# Antibody Fv replacements against a glyoxalase-like protein

The target was a glyoxalase-like domain-containing protein from Pseudomonadota.

Target sequence: MPLHPKPGAVLFGKDLPRLARFYSQLANLSITLEENRLMVLESDSFQLVLHALPPAVAKKLVIDSPPKLRTDLPLKLVLPVASLALARQQASELGGGLNPLDQQWQARNFSACDGFDPEGNVLQFREDAPAQN

Starting Fv, numbered sequentially along each chain: VH: EVQLVESGGGVVQPGGSLRLSCAASGFDFSKFSMSWIRQAPGKGLEWVSGIRISGDRAYYRDSVKGRFTISRDNSRKTLYLQMNSLRAEDTAVYYCARGESDDNYDMSLEYWGQGTTVTVSS VL: DIVMTQTPLSLPVTPGEPASISCRSNQDVQNVDGTGELEWYLQKPGQSPRLLIYKASERFSGVPDRFSGSGAGTDFTLRISRVEAEDVGVYYCMQTLRTPYTFGQGTKVDIK

The two are predicted to dock like this:
């Protein structure tokens, strides 16, 4: 019975439409709600809420291109992608990026690479590994 | 003093095009969201389109999407509305309006121009 | 689209008496912070509209304190505590929670 809320995250940002394009294209999330101060992106199993920063905070925040990385955050969002190679290309076109290829690694069941969104939030992208017999 | 002056209205046949301008003065134009609102003769207000401060996101009511394009030129302090494929129901007075300076997401329409008239008739 | 319905559509008033205009939406217009994204505008005869109230209850600069806004969710009210002759015109509510932003039909306030 699917009456429970999906697991998810709330990401506070300055430019919500720009963040929405980044996350929806890279992590195959659909925009299911768009309001002035809130956008909701979803897959079957996850909900990402993009929430506007308070105006006073947003006014003072300058986001460079490429953005300065926010490496002191105590939490990192981890998202699946269809392909790390494709995500690498798309992320740079959308104002973010993946870390250099030599920082990509292989785990038992996936490949992973850290990266950043257009506002410098650090996250990890994972590509599922094919099943082995 | 804050001033918004619309121009570019006129009489046009269905299917025609017009470009509206809104010249702004008395404030730092680049710091404000802007909107176009219209009012058909004897009717109420209707929001048409808006453009945010952060530069590149434009919004439209469904009935004009694909036909109208909002844009701004911050160096000329001017807001534009390119109206293509005009229809009889687009006949209205068109107002430009300025949003809030300190909140990019506050779409309150704080100051309004005097309006420019668009008439679409055969 | 969010539909805004005003009542009454015509409101004859006597100067010095209170007046109220109702605005109801078909969807909740509270933003994520719990603030109604609801404005009130007045268009006096022959003039452009002017902002009276924003965020449901905040009076815009230069608006007399006889004007007040209240309400939440789907039900909002503009109140004029003592109507003056200069208050005649058409009053509109507008939601700015989601595009397309939408106005009510307007309430024409006129002297009896």
């Amino acid at each position: 019975m699917p009456l429970h809320p999906k697991p998810g995250a709330v990401l506070f940002g300055k430019d919500l439409p720009r963040l929405a394009r980044f996350y929806s294209q890279l992590a195959n999330l659909s925009i299911t709600l768009e309001e002035n101060r809130l956008m909701v992106l979803e897959s079957d199993s996850f909900q990402l809420v993009l929430h506007a920063l308070p105006p006073a905070v947003a006014k003072k925040l300058v986001i460079d291109s490429p953005p300065k990385l926010r490496t002191d955050l105590p939490l990192k969002l981890v998202l699946p992608v269809a392909s790390l190679a494709l995500a690498r290309q798309q992320a740079s076109e959308l104002g973010g990026g993946l870390n250099p290829l030599d920082q990509q690694w292989q785990a038992r069941n996936f490949s992973a690479c850290d990266g950043f969104d257009p506002e410098g939030n650090v996250l990890q992208f994972r590509e599922d590994a094919p099943a082995q017999n | 003093e804050v001033q918004l002056v619309e121009s570019g209205g006129g009489v046009v046949q269905p299917g025609g095009s017009l470009r509206l301008s809104c010249a702004a003065s008395g404030f730092d134009f680049s710091k404000f969201s802007m909107s176009w609102i219209r009012q058909a003769p004897g009717k109420g207000l209707e929001w048409v389109s808006g453009i945010r401060i952060s530069g590149d996101r434009a919004y439209y009511r469904d009935s004009v999407k694909g036909r109208f394009t909002i844009s701004r030129d911050n160096s000329r302090k001017t807001l534009y509305l390119q109206m293509n494929s005009l229809r009889a129901e687009d006949t209205a007075v068109y107002y430009c309006a300025r949003g809030e300076s300190d909140d990019n997401y506050d779409m309150s329409l704080e100051y309004w121009g005097q309006g420019t008239t668009v008439t679409v008739s055969s | 689209d969010i539909v805004m319905t005003q009542t009454p559509l015509s409101l004859p008033v006597t100067p010095g008496e209170p007046a109220s205009i109702s605005c109801r939406s078909n969807q909740d217009v509270q933003n994520v912070d719990g603030t109604g994204e609801l404005e009130w505008y007045l268009q006096k005869p022959g003039q452009s509209p002017r902002l009276l109230i924003y965020k449901a209850s905040e009076r815009f600069s230069g608006v007399p304190d006889r004007f007040s806004g209240s309400g939440a969710g789907t039900d909002f009210t503009l109140r004029i505590s003592r109507v003056e002759a200069e208050d005649v015109g058409v009053y509109y509510c507008m939601q700015t929670l989601r595009t397309p932003y939408t106005f009510g039909q307007g309430t024409k306030v006129d002297i009896k």

All structures and binding effects here were model predictions, and experiments might show something different.

## The heavy-chain loops

Trial 1 combined heavy-chain S54T and R57E with light-chain Y101V, and predicted affinity was far lower than for the starting design. Heavy-chain Ser54 had only grazed target Asp15, but Arg57 had lain against target Pro17 and formed a salt bridge with Glu34. Light-chain Tyr101 had hydrogen-bonded to target Asn36. The variant could not be docked reliably, plausibly because glutamate repelled Glu34 and valine lacked a hydroxyl.

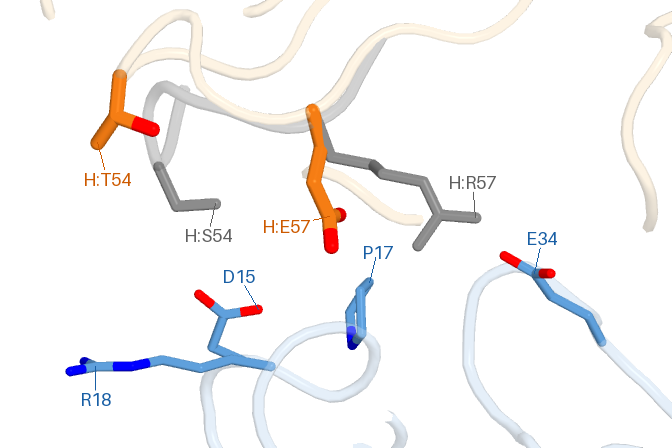
Heavy-chain R57E and S54T overlaid on the earlier pose near target Asp15, Pro17 and Glu34, with old side chains gray, new ones orange and target residues blue. Dashes in these pictures mark polar contacts in a single prediction; a bond that most other predictions lack is treated as absent in the text.

Trial 2 made heavy-chain F32Y and R57F plus light-chain F60A, and was predicted to bind better. Heavy-chain Phe57 gave up the Glu34 salt bridge but rested against target Pro17, Arg18 and Arg21, a helical surface whose proline ring and arginines could suit an aromatic side chain. Elsewhere, light-chain Glu37 lost its salt bridge to target Arg37 and settled against Asn36. The other replacements made no lasting contact, so Phe57 was the likeliest contributor, though it was not tested alone. This design became the incumbent.

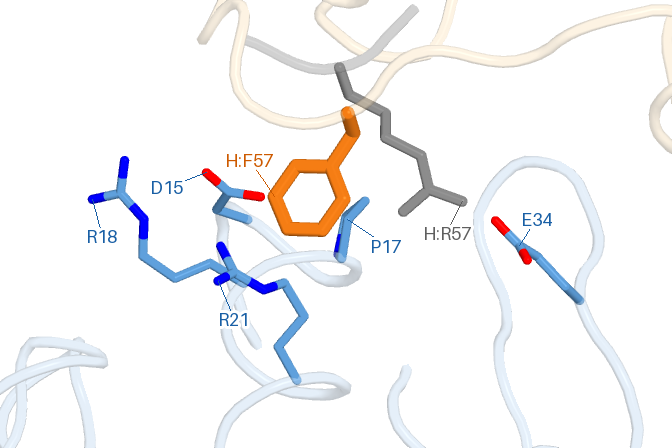
Heavy-chain R57F with target Pro17, Arg18, Arg21 and Glu34.

In trial 3, heavy-chain D56T, D102G and Y105F sharply decreased predicted affinity. Asp56 had no regular partner, but Asp102 had paired with target Lys59. Tyr105 had hydrogen-bonded to the backbone of target Lys14 and Leu16 while nestling against Leu16, Arg37 and Ala52. No dependable pose emerged, and losing either the charge or the tyrosine hydroxyl could have been responsible.

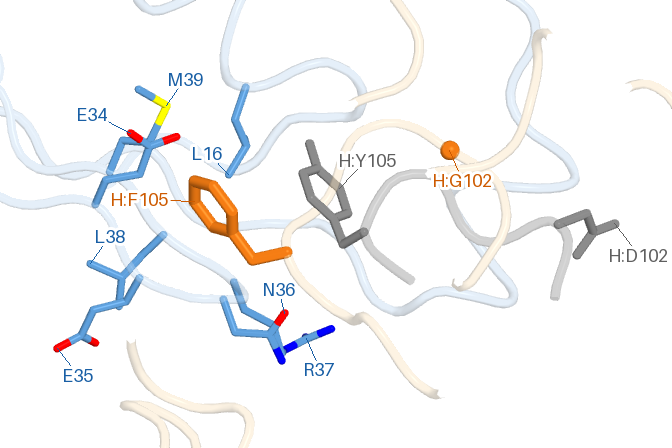
Heavy-chain Y105F and D102G with target Leu16, Asn36 and Arg37.

Trial 4, heavy-chain D56G and F57R with light-chain E37D, was predicted to bind much worse. It removed the heavy-chain Phe57 ring from the target helix and shortened light-chain Glu37, which had hydrogen-bonded to target Asn36. The binding mode became uncertain. Arginine at heavy-chain 57 had been compatible with the starting pose, so that reversion alone was an incomplete explanation.

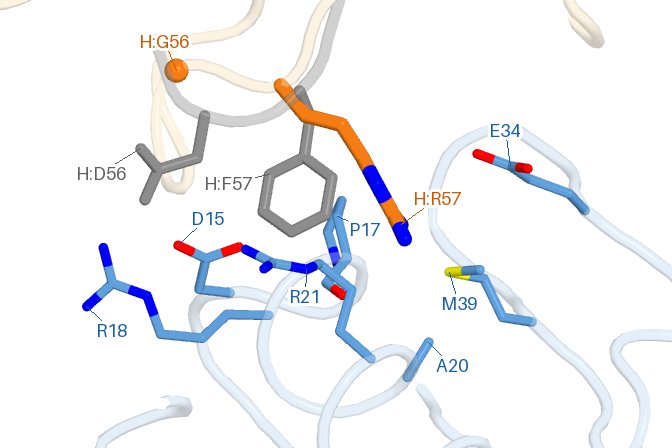
Heavy-chain F57R and D56G overlaid on the earlier pose near target Pro17, Arg18 and Arg21.

## The target's Asn36 loop and its surroundings

Trial 5 introduced light-chain N31H, E37L and T96V, which were computed to be strongly unfavorable. Light-chain Asn31 and Thr96 had only brushed the target loop, whereas Glu37 had hydrogen-bonded to Asn36. Leucine could not supply that bond, a possible reason why no convincing complex formed.

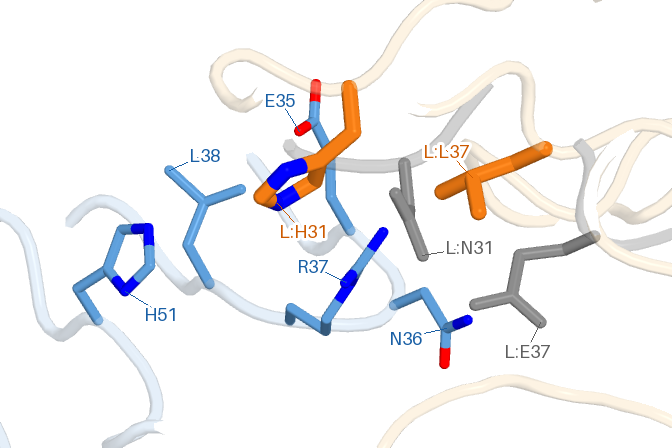
Light-chain N31H and E37L with target Glu35, Asn36 and Arg37.

For trial 6, heavy-chain I53R and F57Y with light-chain E37D, predicted affinity was lower. Heavy-chain Ile53 had made no consistent contact, Tyr57 kept the ring that had faced target Pro17, and light-chain Asp37 kept the charge that had faced Asn36. With no trustworthy pose, the contacts did not explain the decline.

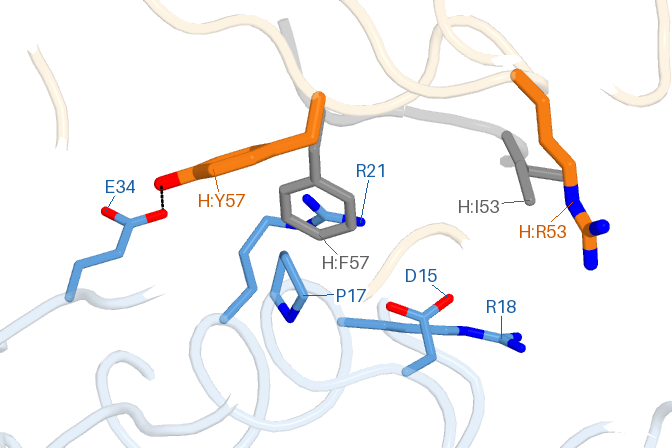
Heavy-chain F57Y and I53R with target Pro17, Arg18 and Arg21.

Trial 7 paired heavy-chain Y105I with light-chain V32W and was expected to reduce affinity greatly. Isoleucine lacked both the ring and the hydroxyl of Tyr105, while tryptophan may have been too bulky where Val32 had fitted against target Leu38 and His51. The model found no clear docking position.

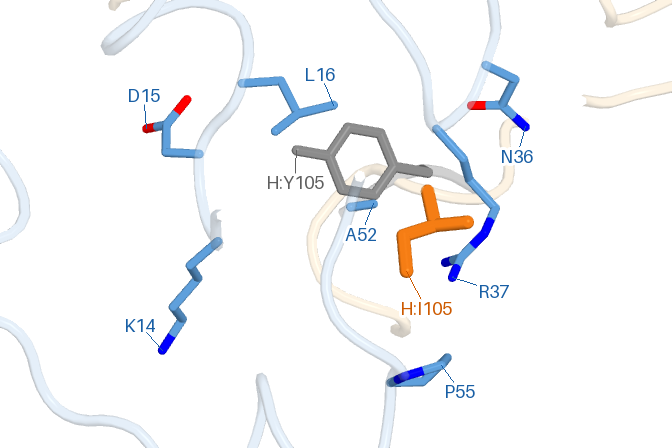
Heavy-chain Y105I overlaid on the earlier pose among target Lys14, Leu16, Arg37 and Ala52.

With heavy-chain F57M and Y59D plus light-chain V32I, trial 8 was predicted to bind far worse. Heavy-chain Tyr59 had hydrogen-bonded to target Glu34, which aspartate might instead repel. Methionine also removed the flat ring from the helix, and isoleucine added bulk beside target Leu38. An unresolved pose left these possibilities open.

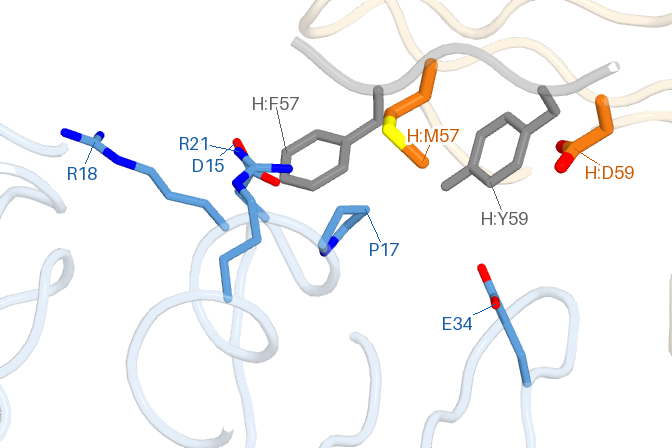
Heavy-chain F57M and Y59D with target Pro17, Arg21 and Glu34.

Trial 9 made heavy-chain S33N and M107W, and predicted affinity increased. Neither original residue had steadily contacted the target, and afterward only Trp107 did so, lightly, at Asn36. However, heavy-chain Arg52 now leaned on target Pro17, and Asp56 gained a backbone hydrogen bond with Arg21. The benefit may therefore have been indirect, through loop positioning. This became the incumbent.

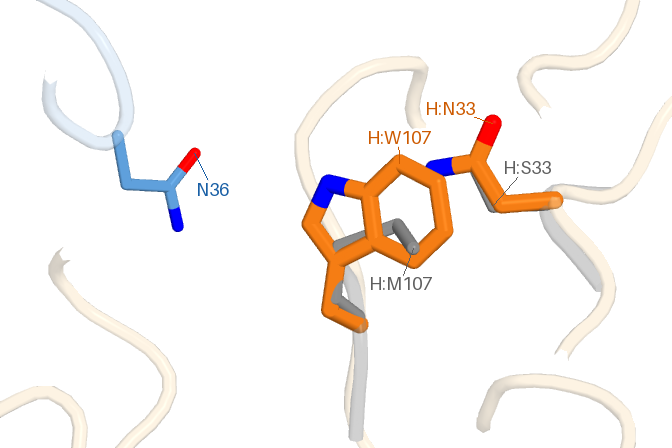
Heavy-chain M107W and S33N with target Asn36.

## The target's Pro17 helix and Glu35

Trial 10 brought together heavy-chain F57N and light-chain N31T and R98K, with much lower predicted affinity. Heavy-chain Asn57 kept the Pro17 contact and hydrogen-bonded to target Arg21, but no longer covered Arg18. Light-chain Lys98 still touched target Glu35 without arginine's salt bridge, and Thr31 remained marginal. Target Arg37 gained a salt bridge with heavy-chain Asp103 but lost one with light-chain Asp33, and the bond between heavy-chain Asp56 and Arg21 disappeared. The new polar contacts apparently could not repay these losses.

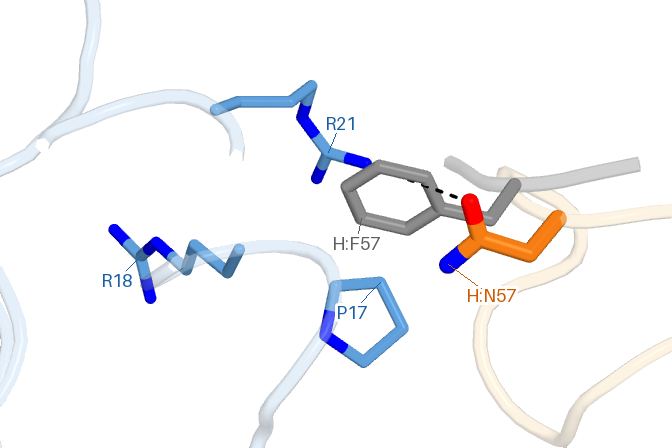
Heavy-chain F57N with target Pro17, Arg18 and Arg21.

In trial 11, heavy-chain F57Y and Y59W with light-chain L97D were computed to be highly unfavorable. Both heavy-chain replacements added bulk near target Pro17. Light-chain Leu97 had rested on target Glu35 and made a backbone-to-backbone hydrogen bond with Asn36. No credible pose remained, perhaps because aspartate put like charges together.

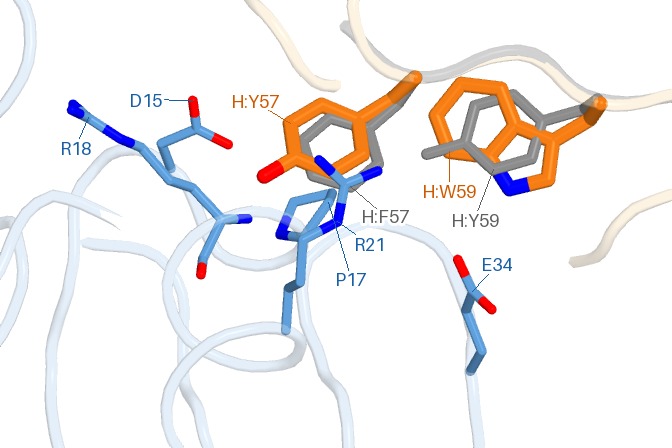
Heavy-chain F57Y and Y59W overlaid on the earlier pose near target Pro17, Arg21 and Glu34.

Trial 12 used heavy-chain Y105K with light-chain V32Y and R98T, and predicted affinity decreased steeply. Lysine replaced the hydrogen-bonding ring beside target Arg37, tyrosine enlarged a compact contact with Leu38 and His51, and threonine could not form a salt bridge with Glu35. Any of these might explain why the variant lacked a defined pose.

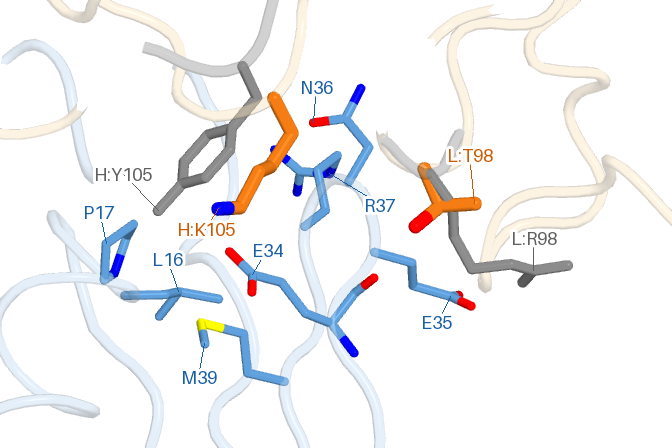
Heavy-chain Y105K and light-chain R98T overlaid on the earlier pose near target Leu16, Glu35 and Arg37.

## Target Asn36 and the Asp15 region

Trial 13, light-chain E37V and L97P, was expected to reduce affinity severely. Both original residues had hydrogen-bonded to target Asn36, and the variant could not be placed with confidence. Valine lacked a polar side chain, while proline may have distorted the backbone that met the target.

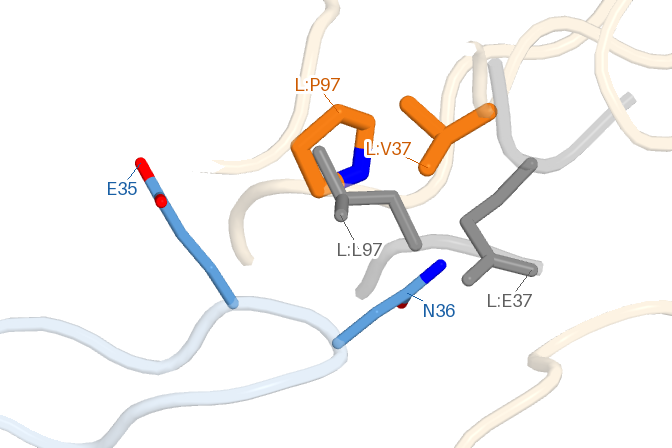
Light-chain L97P and E37V with target Glu35 and Asn36.

After heavy-chain R52D, F57Q and Y59G in trial 14, predicted affinity was far lower. All the original residues had touched target Pro17, though Tyr59 only faintly. Stripping these large side chains probably left the helix poorly covered, but no reliable structure was available to check.

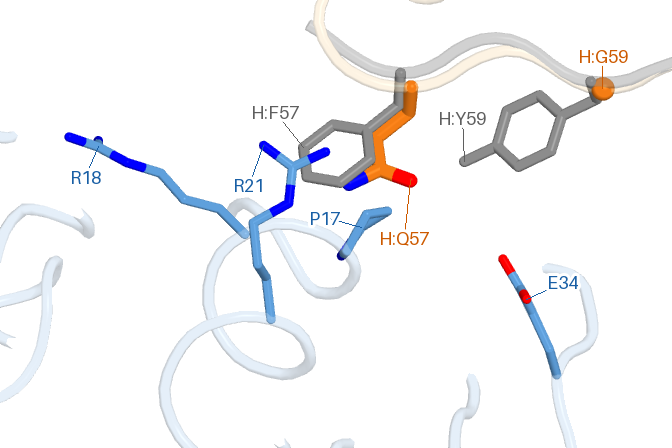
Heavy-chain F57Q and Y59G overlaid on the earlier pose near target Pro17, Arg18 and Arg21.

Trial 15 combined heavy-chain N104I with light-chain Q30R and E37D, and was predicted to bind better. Heavy-chain Asn104 had skimmed target Lys14, whereas Ile104 sat against Asp15. Light-chain Asp37 preserved the Asn36 hydrogen bond, and Arg30 lost glutamine's faint contact with Glu35. Heavy-chain Asp103 gained a salt bridge with target Arg37, although Asp56 approached the like-charged Asp15. Added packing and the salt bridge may have outweighed that repulsion. These replacements were kept, showing that E37D, also present in trials 4 and 6, could be tolerated.

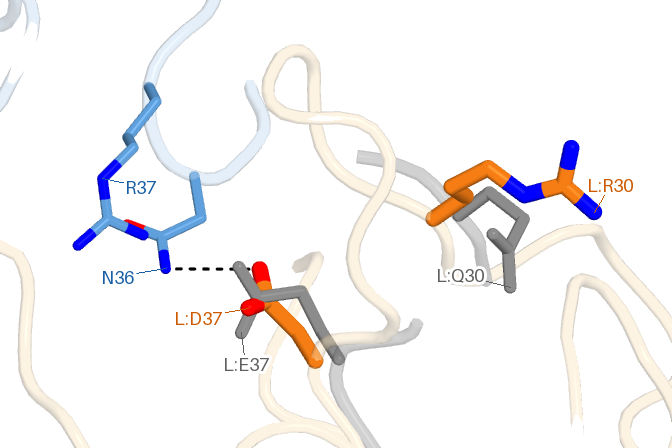
Light-chain E37D and Q30R with target Asn36 and Arg37.

## What this target wants

The best design came from trial 15, with predicted affinity far higher than at the start and a moderately confident interface. It carried heavy-chain F32Y, S33N, R57F, N104I and M107W, plus light-chain Q30R, E37D and F60A.

Final sequence: VH: EVQLVESGGGVVQPGGSLRLSCAASGFDFSKYNMSWIRQAPGKGLEWVSGIRISGDFAYYRDSVKGRFTISRDNSRKTLYLQMNSLRAEDTAVYYCARGESDDIYDWSLEYWGQGTTVTVSS VL: DIVMTQTPLSLPVTPGEPASISCRSNQDVRNVDGTGDLEWYLQKPGQSPRLLIYKASERASGVPDRFSGSGAGTDFTLRISRVEAEDVGVYYCMQTLRTPYTFGQGTKVDIK

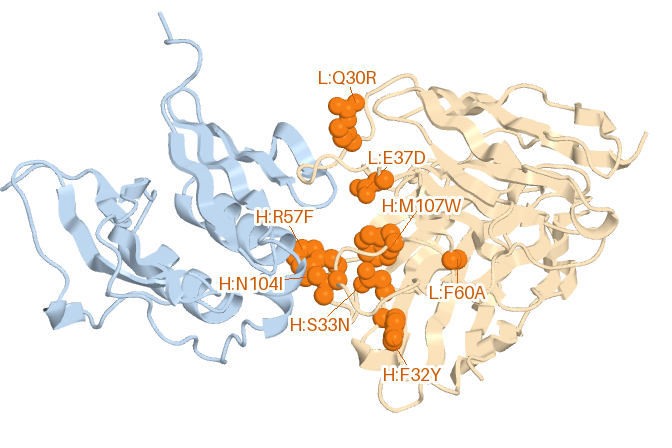
The final complex, with the target pale blue, the binder pale orange and side chains that differ from the start as orange spheres.

Since replacements always came in groups, individual preferences remained inferences. On the heavy chain, the predictions favored phenylalanine at 57 against target Pro17, Arg18 and Arg21, and tyrosine at 105 to reach the Lys14 and Leu16 backbone. The best model also used heavy-chain Asp102 and Asp103 to pair with target Lys59 and Arg37, and Arg52 and Ile104 to engage Asp15.

On the light chain, they favored a compact Val32 against target Leu38 and His51, Asp33 opposite Arg37, and an acidic residue at 37 to hydrogen-bond with Asn36. Light-chain Leu97 and Arg98 supplied packing and positive charge at target Glu35.

The predictions argued against replacing heavy-chain Phe57 or Tyr105, even with similar aromatics, enlarging light-chain Val32, making light-chain 37 hydrophobic, putting proline at light-chain 97, or placing acidic side chains against target Glu34 and Glu35.